A tryptophan in the N-terminal loop of the target, a DUF5753 domain-containing protein, sat beside a set of strands bearing aromatic, aliphatic and polar side chains. Variants of a nanobody were ranked against this site one mutation at a time, each compared with the best design so far, called the reference. All structures and outcomes here were predicted, and none was measured.

Target sequence: MNTWATWTTQGVLAGHGGVRTVEVGVITGDLTLHTMWIDGEARLTVQYSGALDWFTVEGSPVPAADEATAREVHQRMVEAVKTGGGATAPAQG

Starting nanobody: EVKLVESGGGLVQPGGSLRLSCAASGFTSSIAAMAWYRQTPGKQRDLVADIFFFGYTAYGDSVKGRFTISRDNTKNTVYLQMNSLKPEDTAVYYCTAVERVGDDTNPDNASWGQGTQVTVSS

Here is the predicted structure of the unmutated complex.
Amino acid sequence: MNTWATWTTQGVLAGHGGVRTVEVGVITGDLTLHTMWIDGEARLTVQYSGALDWFTVEGSPVPAADEATAREVHQRMVEAVKTGGGATAPAQG
Amino acid sequence: EVKLVESGGGLVQPGGSLRLSCAASGFTSSIAAMAWYRQTPGKQRDLVADIFFFGYTAYGDSVKGRFTISRDNTKNTVYLQMNSLKPEDTAVYYCTAVERVGDDTNPDNASWGQGTQVTVSS
């Protein structure tokens, strides 16, 4: 059983209204999403694709009891960003 | 092939400090995590500290508050600052790195260095 895992999805085209971040507010465009599962939590971050800076998705971290739950959280976040509308971390994993 | 080069080990008195360095090279994708493990003869390797791409850190219980892991992102180099050293910290310290591979990354794919000896003794 892994003690941590990460997932990265590049090239996510944010829908109108983008994704809300803690550090800089709403961002949009071609984004890269990253989720880290560790210590029972999924931590979601996002960057403009190819940039150096990463931002914390509002609502992160979210509870995730296991790796499978955190993977599902990652996929739901990818879909939420594509929808846009000021997406935030899924309320429950 | 990822290559890890540890340095900074040595002999130090109890209560002293030491700083380990680990430089990673030869990776074909970004590094997802780097870590320090330690091993004494006849025992399993123990996690000392992890640092993740975003700066998240985790520590083994026996070193919390005494050791600090940090990273120079521009050089893929990780450091372990060890303060308040005790004889129990005597071990070979190994650096590890996990490359991000595809969409999924986990610690099973870690590369390991050859280790550096830390000895804490009067």
């Amino acid at each position: 059983m892994n003690t941590w895992a990460t997932w990265t999805t590049q090239g996510v085209l944010a829908g109108h209204g983008g994704v809300r971040t803690v550090e800089v507010g709403v961002i949009t465009g071609d984004l890269t999403l990253h989720t880290m599962w560790i210590d029972g939590e999924a931590r979601l971050t996002v960057q403009y694709s190819g940039a150096l800076d990463w931002f914390t998705v509002e609502g992160s971290p979210v509870p995730a009891a296991d790796e499978a739950t955190a993977r599902e959280v990652h996929q739901r976040m990818v879909e939420a960003v594509k929808t846009g509308g000021g997406a935030t971390a899924p309320a429950q994993g | 092939e990822v290559k890890l080069v540890e340095s900074g080990g040595g002999l130090v008195q109890p209560g002293g400090s030491l700083r380990l360095s680990c430089a990673a090279s030869g990776f074909t994708s970004s590094i997802a995590a780097m870590a320090w493990y330690r091993q004494t003869p006849g025992k399993q390797r123990d996690l000392v500290a992890d640092i993740f791409f975003f700066g998240y850190t985790a520590y083994g219980d026996s070193v919390k508050g005494r050791f600090t892991i940090s990273r120079d992102n521009t050089k893929n180099t990780v450091y372990l600052q060890m303060n308040s050293l005790k004889p129990e910290d005597t071990a070979v310290y190994y650096c590890t790195a996990v490359e991000r591979v595809g969409d999924d990354t986990n610690p099973d794919n870690a590369s390991w260095g050859q280790g550096t000896q830390v000895t804490v003794s009067s």

Numbering runs sequentially along each chain and follows no antibody scheme.

Step 1 considered Ala58Arg in CDR2. Relative to the start, predicted affinity was raised greatly, and this variant became the reference. The starting nanobody could not be placed reliably on the target, so there were no earlier contacts to compare. Arg58 formed a salt bridge with target Asp39, hydrogen-bonded to Thr3 and lay against Ile38. A long cationic side chain plausibly suited this pairing of an acid with a hydrophobic neighbor.

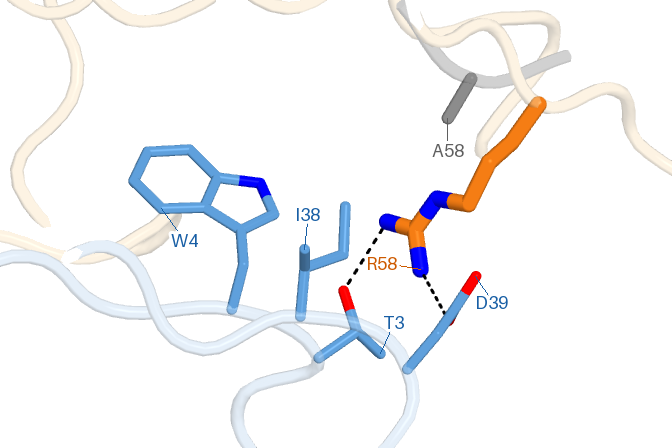
Ala58Arg with target Thr3, Trp4, Ile38 and Asp39, showing the old side chain in gray, the new one in orange and target residues in blue. Only one of the repeated predictions is pictured each time, with dashes for its possible hydrogen bonds; some don't hold up in repeat predictions, and the text doesn't count them.

In step 2, Arg100Ala in CDR3 was predicted to be strongly unfavorable for binding. Arg100 had rested on target His34 and Trp54 and made hydrogen bonds with Thr45 and, through backbone, Thr8. Alanine kept no stable contact, probably for lack of reach, and the binder's Phe53 and Phe54 shifted toward target Trp54. Arg100 stayed.

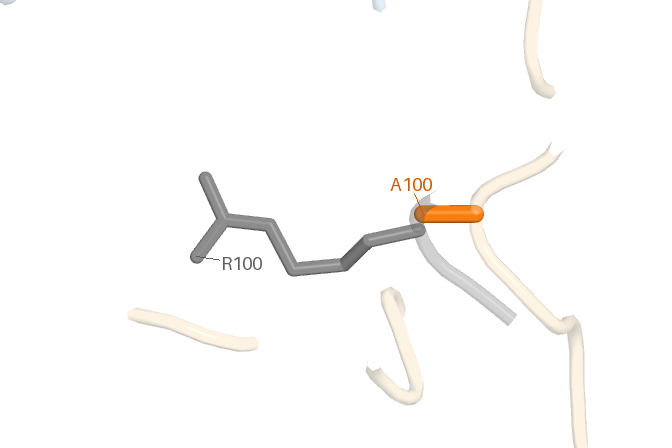
Arg100Ala, with the old binder laid onto the new pose.

Step 3, on Asn106Thr in CDR3: modelled binding went down sharply, and the mutation was dropped. Asparagine had touched target Asn2 and Ala5, whereas threonine reached only Asn2. The binder's Phe53 and Phe54 also changed partners, so the cost could not be assigned to the local loss alone.

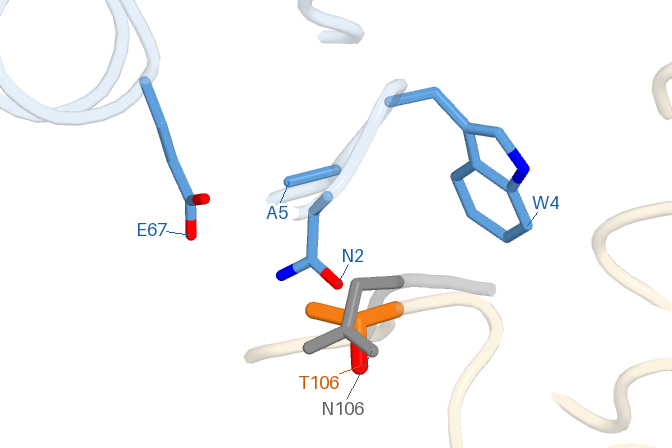
Asn106Thr with target Asn2, Trp4, Ala5 and Glu67.

As a result of Phe53Ile in step 4, computed affinity decreased. The CDR2 ring had covered target His34, Met36 and Thr45, while isoleucine found no lasting partner, and the binder's Arg100 lost its hydrogen bonds. A broad, flat side chain apparently fitted this strand surface better than a branched one. Phe53 was retained.

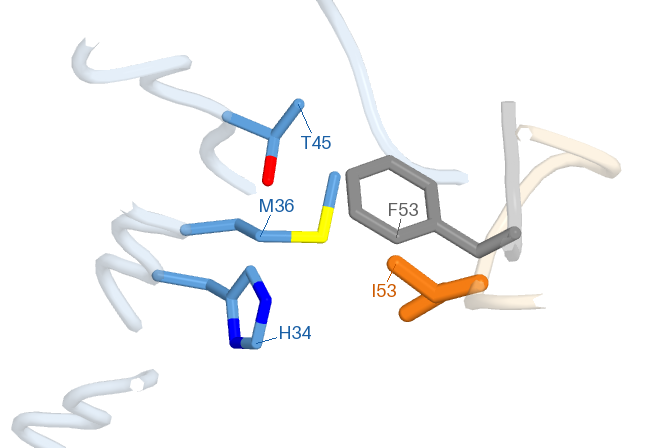
Phe53Ile with target His34, Met36 and Thr45.

Under Ala32Glu in step 5, predicted binding was better, and this CDR1 mutation joined the reference. Alanine had only grazed target His34 and Met36. Glutamate extended against Trp4, Thr6 and His34 and hydrogen-bonded to the latter two, suggesting that their polar groups welcomed an acceptor. In CDR3, Arg100 traded its earlier hydrogen bonds for one to target His34, and Asp103 paired backbone to backbone with target Thr8.

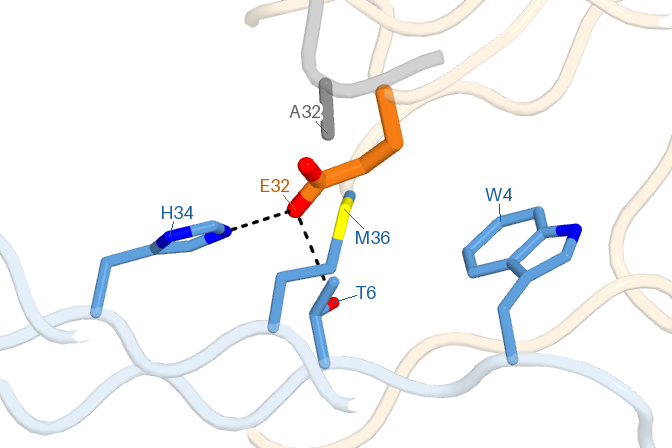
Ala32Glu with target Trp4, Thr6, His34 and Met36.

The Glu32Gln change in step 6 seemed to hurt predicted binding badly. Glutamine still hydrogen-bonded to target Thr6 and His34 but packed only against Trp4, and the binder's Arg100 let go of His34. Since the two side chains are similar in size, charge was the likely difference: a carboxylate may have made stronger hydrogen bonds or helped position Arg100. Glu32 stayed.

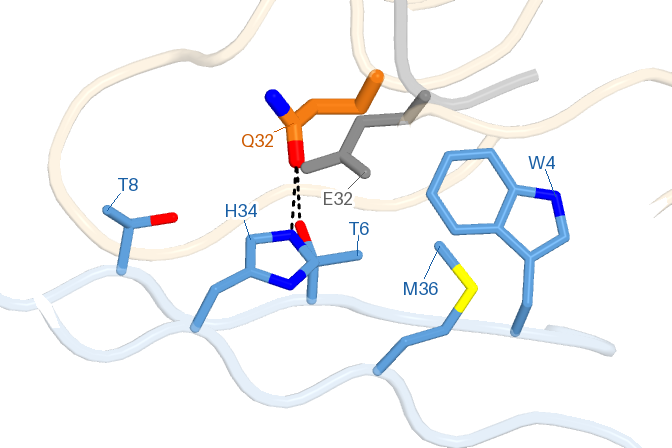
Glu32Gln with target Trp4, Thr6, Thr8, His34 and Met36.

Step 7 considered Asp104Arg in CDR3. Relative to the reference, expected affinity was raised, and the mutation was carried forward. Both residues leaned on target Trp7, but the salt bridge switched from target Arg71 to the helical Glu67. Elsewhere, binder Arg100 gained a hydrogen bond to target Thr8, and Arg58 moved its hydrogen bond from target Thr3 to the Asn2 backbone. This comparison did not separate the effect of charge from that of length.

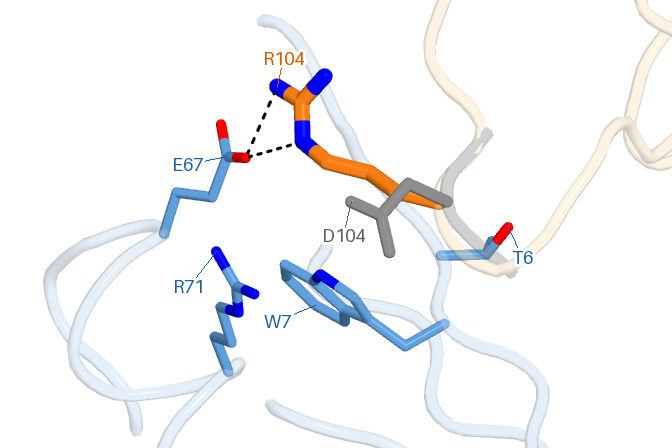
Asp104Arg with target Thr6, Trp7, Glu67 and Arg71.

In step 8, Arg58Asn was strongly unfavorable for modelled binding and was set aside. Arginine had lain against target Met1 and Ile38 while bonding to Asn2 and Asp39. Asparagine only brushed Ile38 and Asp39, and the binder's Phe53 and Phe54 lost packing too. The short, neutral amide presumably could not span the two target loops.

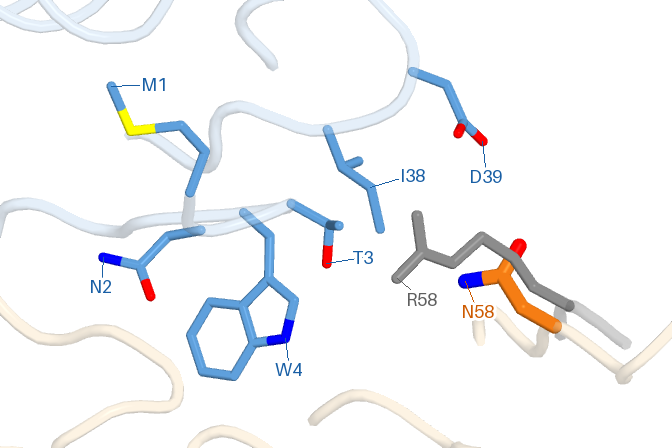
Arg58Asn with target Met1, Asn2, Ile38 and Asp39.

Step 9, on Phe54Tyr in CDR2: predicted binding stayed about level, and the reference was unchanged. Tyrosine kept the contact with target Met36 but lost Arg43, while binder Phe53 picked up target Trp54. The added hydroxyl appeared to be tolerated without offering anything.

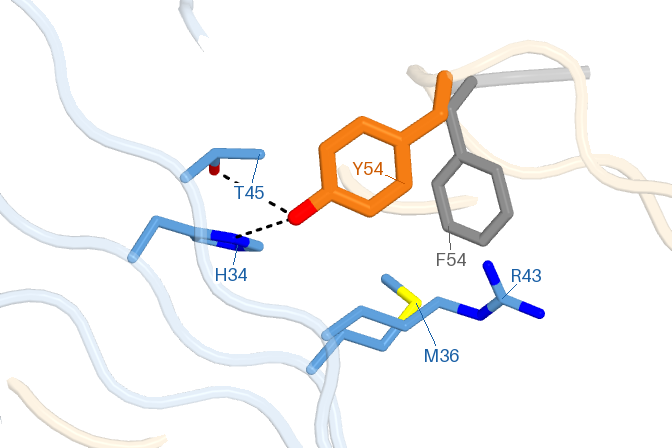
Phe54Tyr with target His34, Met36, Arg43 and Thr45.

As a result of Arg58Trp in step 10, computed affinity decreased steeply. The indole touched only target Asn2, giving up the Asp39 salt bridge and the contacts with Met1 and Ile38. Binder Tyr56 also stopped packing against Asp39. Bulk seemed a poor substitute for a flexible, charged side chain, and Arg58 remained.

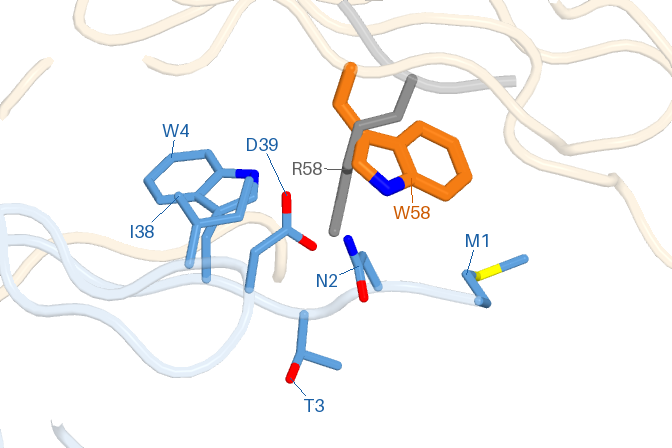
Arg58Trp with target Met1, Asn2, Ile38 and Asp39.

Under Arg58Thr in step 11, predicted binding was worse, so the reference stood. Threonine scarcely reached target Ile38 and Asp39 and made neither the salt bridge nor the bond to Asn2. This again pointed to length and charge, although the contacts did not explain why it cost less than asparagine.

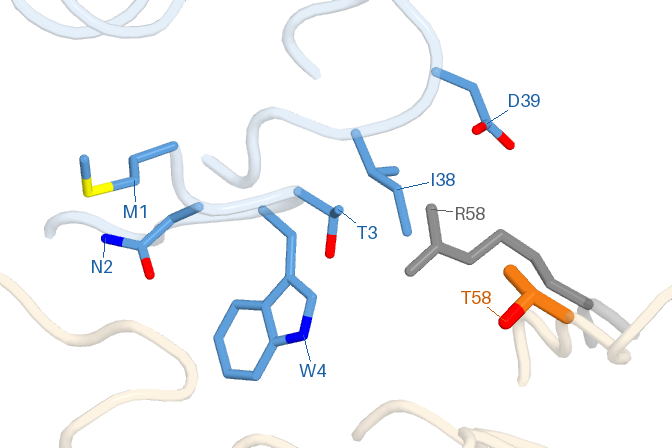
Arg58Thr with target Met1, Asn2, Ile38 and Asp39.

The Arg104Lys change in step 12 seemed to do little to modelled binding. Lysine preserved both the packing against target Trp7 and the salt bridge with Glu67, so the guanidinium group itself appeared dispensable. The reference kept Arg104.

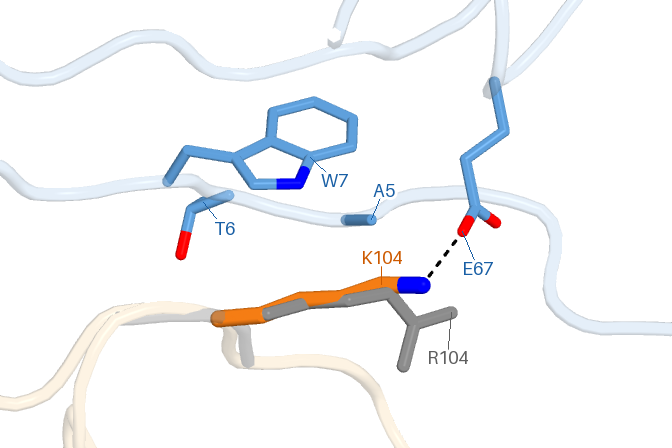
Arg104Lys with target Ala5, Thr6, Trp7 and Glu67.

Step 13 considered Arg58Gln. Relative to the reference, predicted affinity was lowered, and the mutation was not kept. Glutamine was long enough to retain target Ile38, but it lost Met1, the Asn2 hydrogen bond and the Asp39 salt bridge. Packing against Ile38 alone was apparently insufficient.

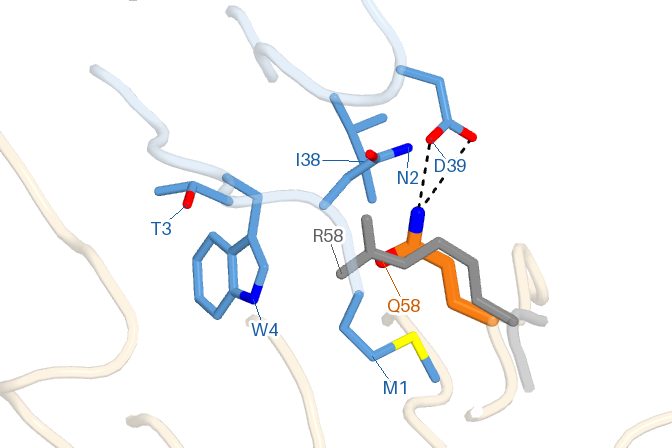
Arg58Gln with target Met1, Asn2, Ile38 and Asp39.

In step 14, Arg100Pro was strongly unfavorable for computed binding. In this reference, arginine both packed against and hydrogen-bonded to target Thr8 and His34. Proline, like alanine earlier, held no persistent contact, which suggested that losing the long hydrogen-bond donor mattered more than any stiffening of the loop. Arg100 was retained.

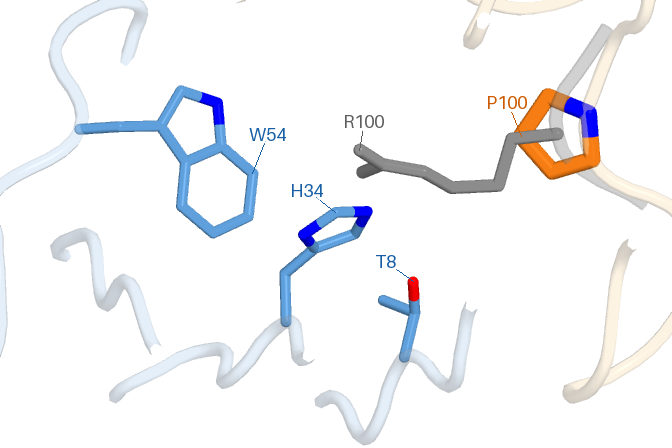
Arg100Pro with target Thr8, His34 and Trp54.

Step 15, on Pro107Arg in CDR3: predicted binding went down, and proline stayed. Both residues touched target Trp4, and binder Phe53 moved from target Met36 to Trp54. These contacts offered no clear explanation, though proline's rigidity may have helped shape the loop.

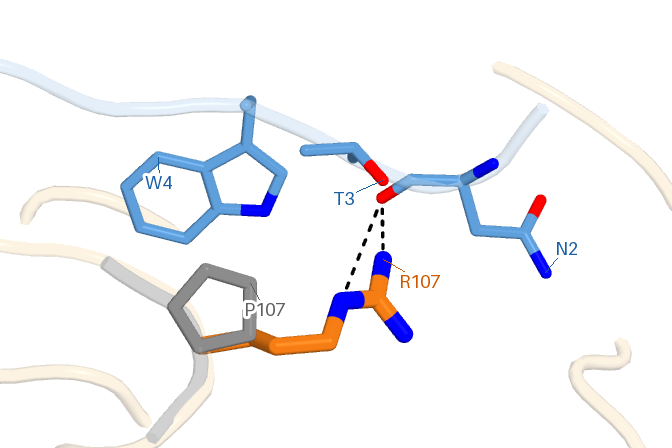
Pro107Arg with target Asn2, Thr3 and Trp4.

With Asn106Thr tried again in step 16, expected affinity roughly held, and the reference kept asparagine. Both residues contacted target Ala5, which threonine had failed to do in step 3, so the effect seemed to depend on the surrounding design. Binder Phe53 lost target Met36 at no evident cost.

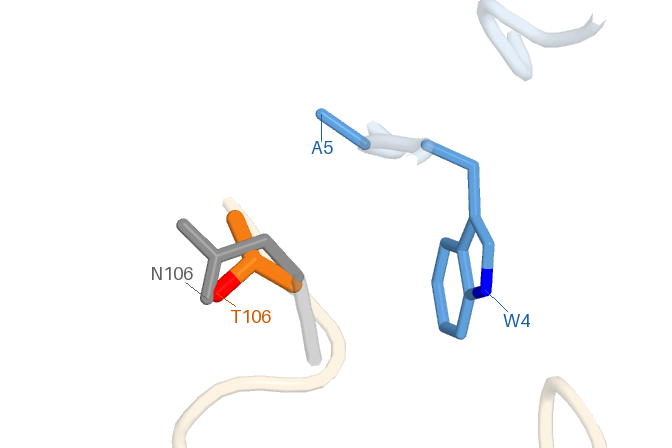
Asn106Thr with target Trp4 and Ala5.

Under Arg104Met in step 17, predicted binding was essentially unaffected, and Arg104 remained. Methionine lay against target Trp7 with no salt bridge to Glu67. The gain in step 7 therefore probably came from placing a longer side chain on Trp7, or from removing an acid near Glu67, more than from the new ion pair.

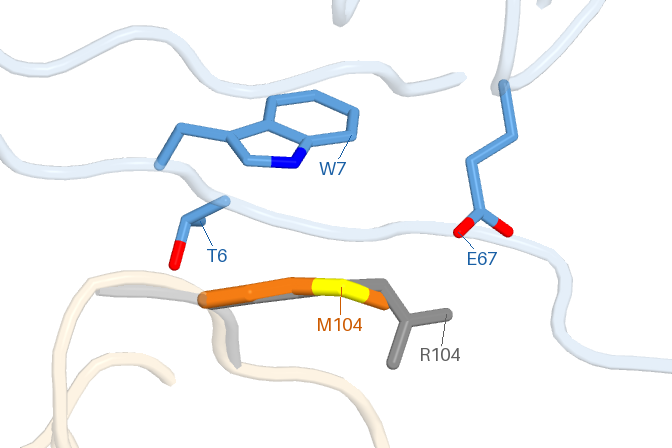
Arg104Met with target Thr6, Trp7 and Glu67.

The best design overall was the reference set in step 7, carrying Ala32Glu, Ala58Arg and Asp104Arg. It ranked far above the start, and its interface was predicted with confidence.

Final nanobody: EVKLVESGGGLVQPGGSLRLSCAASGFTSSIEAMAWYRQTPGKQRDLVADIFFFGYTRYGDSVKGRFTISRDNTKNTVYLQMNSLKPEDTAVYYCTAVERVGDRTNPDNASWGQGTQVTVSS

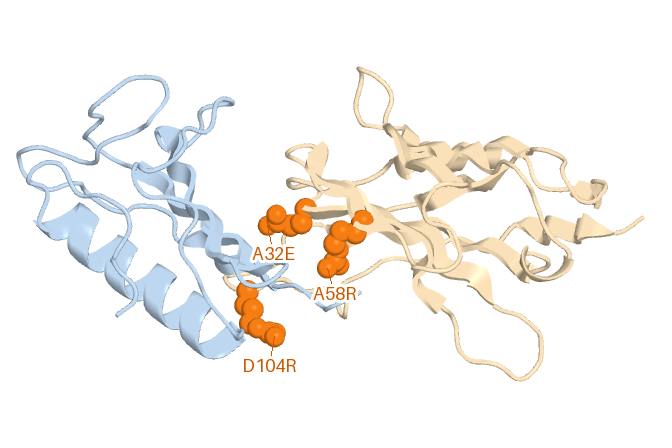
The whole final complex, with the target in pale blue, the binder in pale orange and the side chains that differ from the start as orange spheres.

Taken together, the predictions favored three charged binder residues: Arg58 reaching target Asp39 and the N-terminal loop, Glu32 bonding to target Thr6 and His34, and Arg100 engaging target Thr8 and His34. On the strand surface around target Met36, they preferred phenylalanine to isoleucine at binder position 53 and accepted phenylalanine or tyrosine at 54. At 104 they favored a long side chain against target Trp7, whether cationic or neutral.

In the final model, target Trp4 was surrounded by the binder's Glu32, Ala33, Phe52, Val98 and Pro107, while Asp103 and Thr105 paired with the target backbone at Thr8 and Thr6, although of these only positions 32 and 107 were varied. The predictions argued against neutral replacements at 32 and 58, alanine or proline at 100, aspartate at 104 and arginine at 107, and they tolerated threonine at 106 only in the later reference.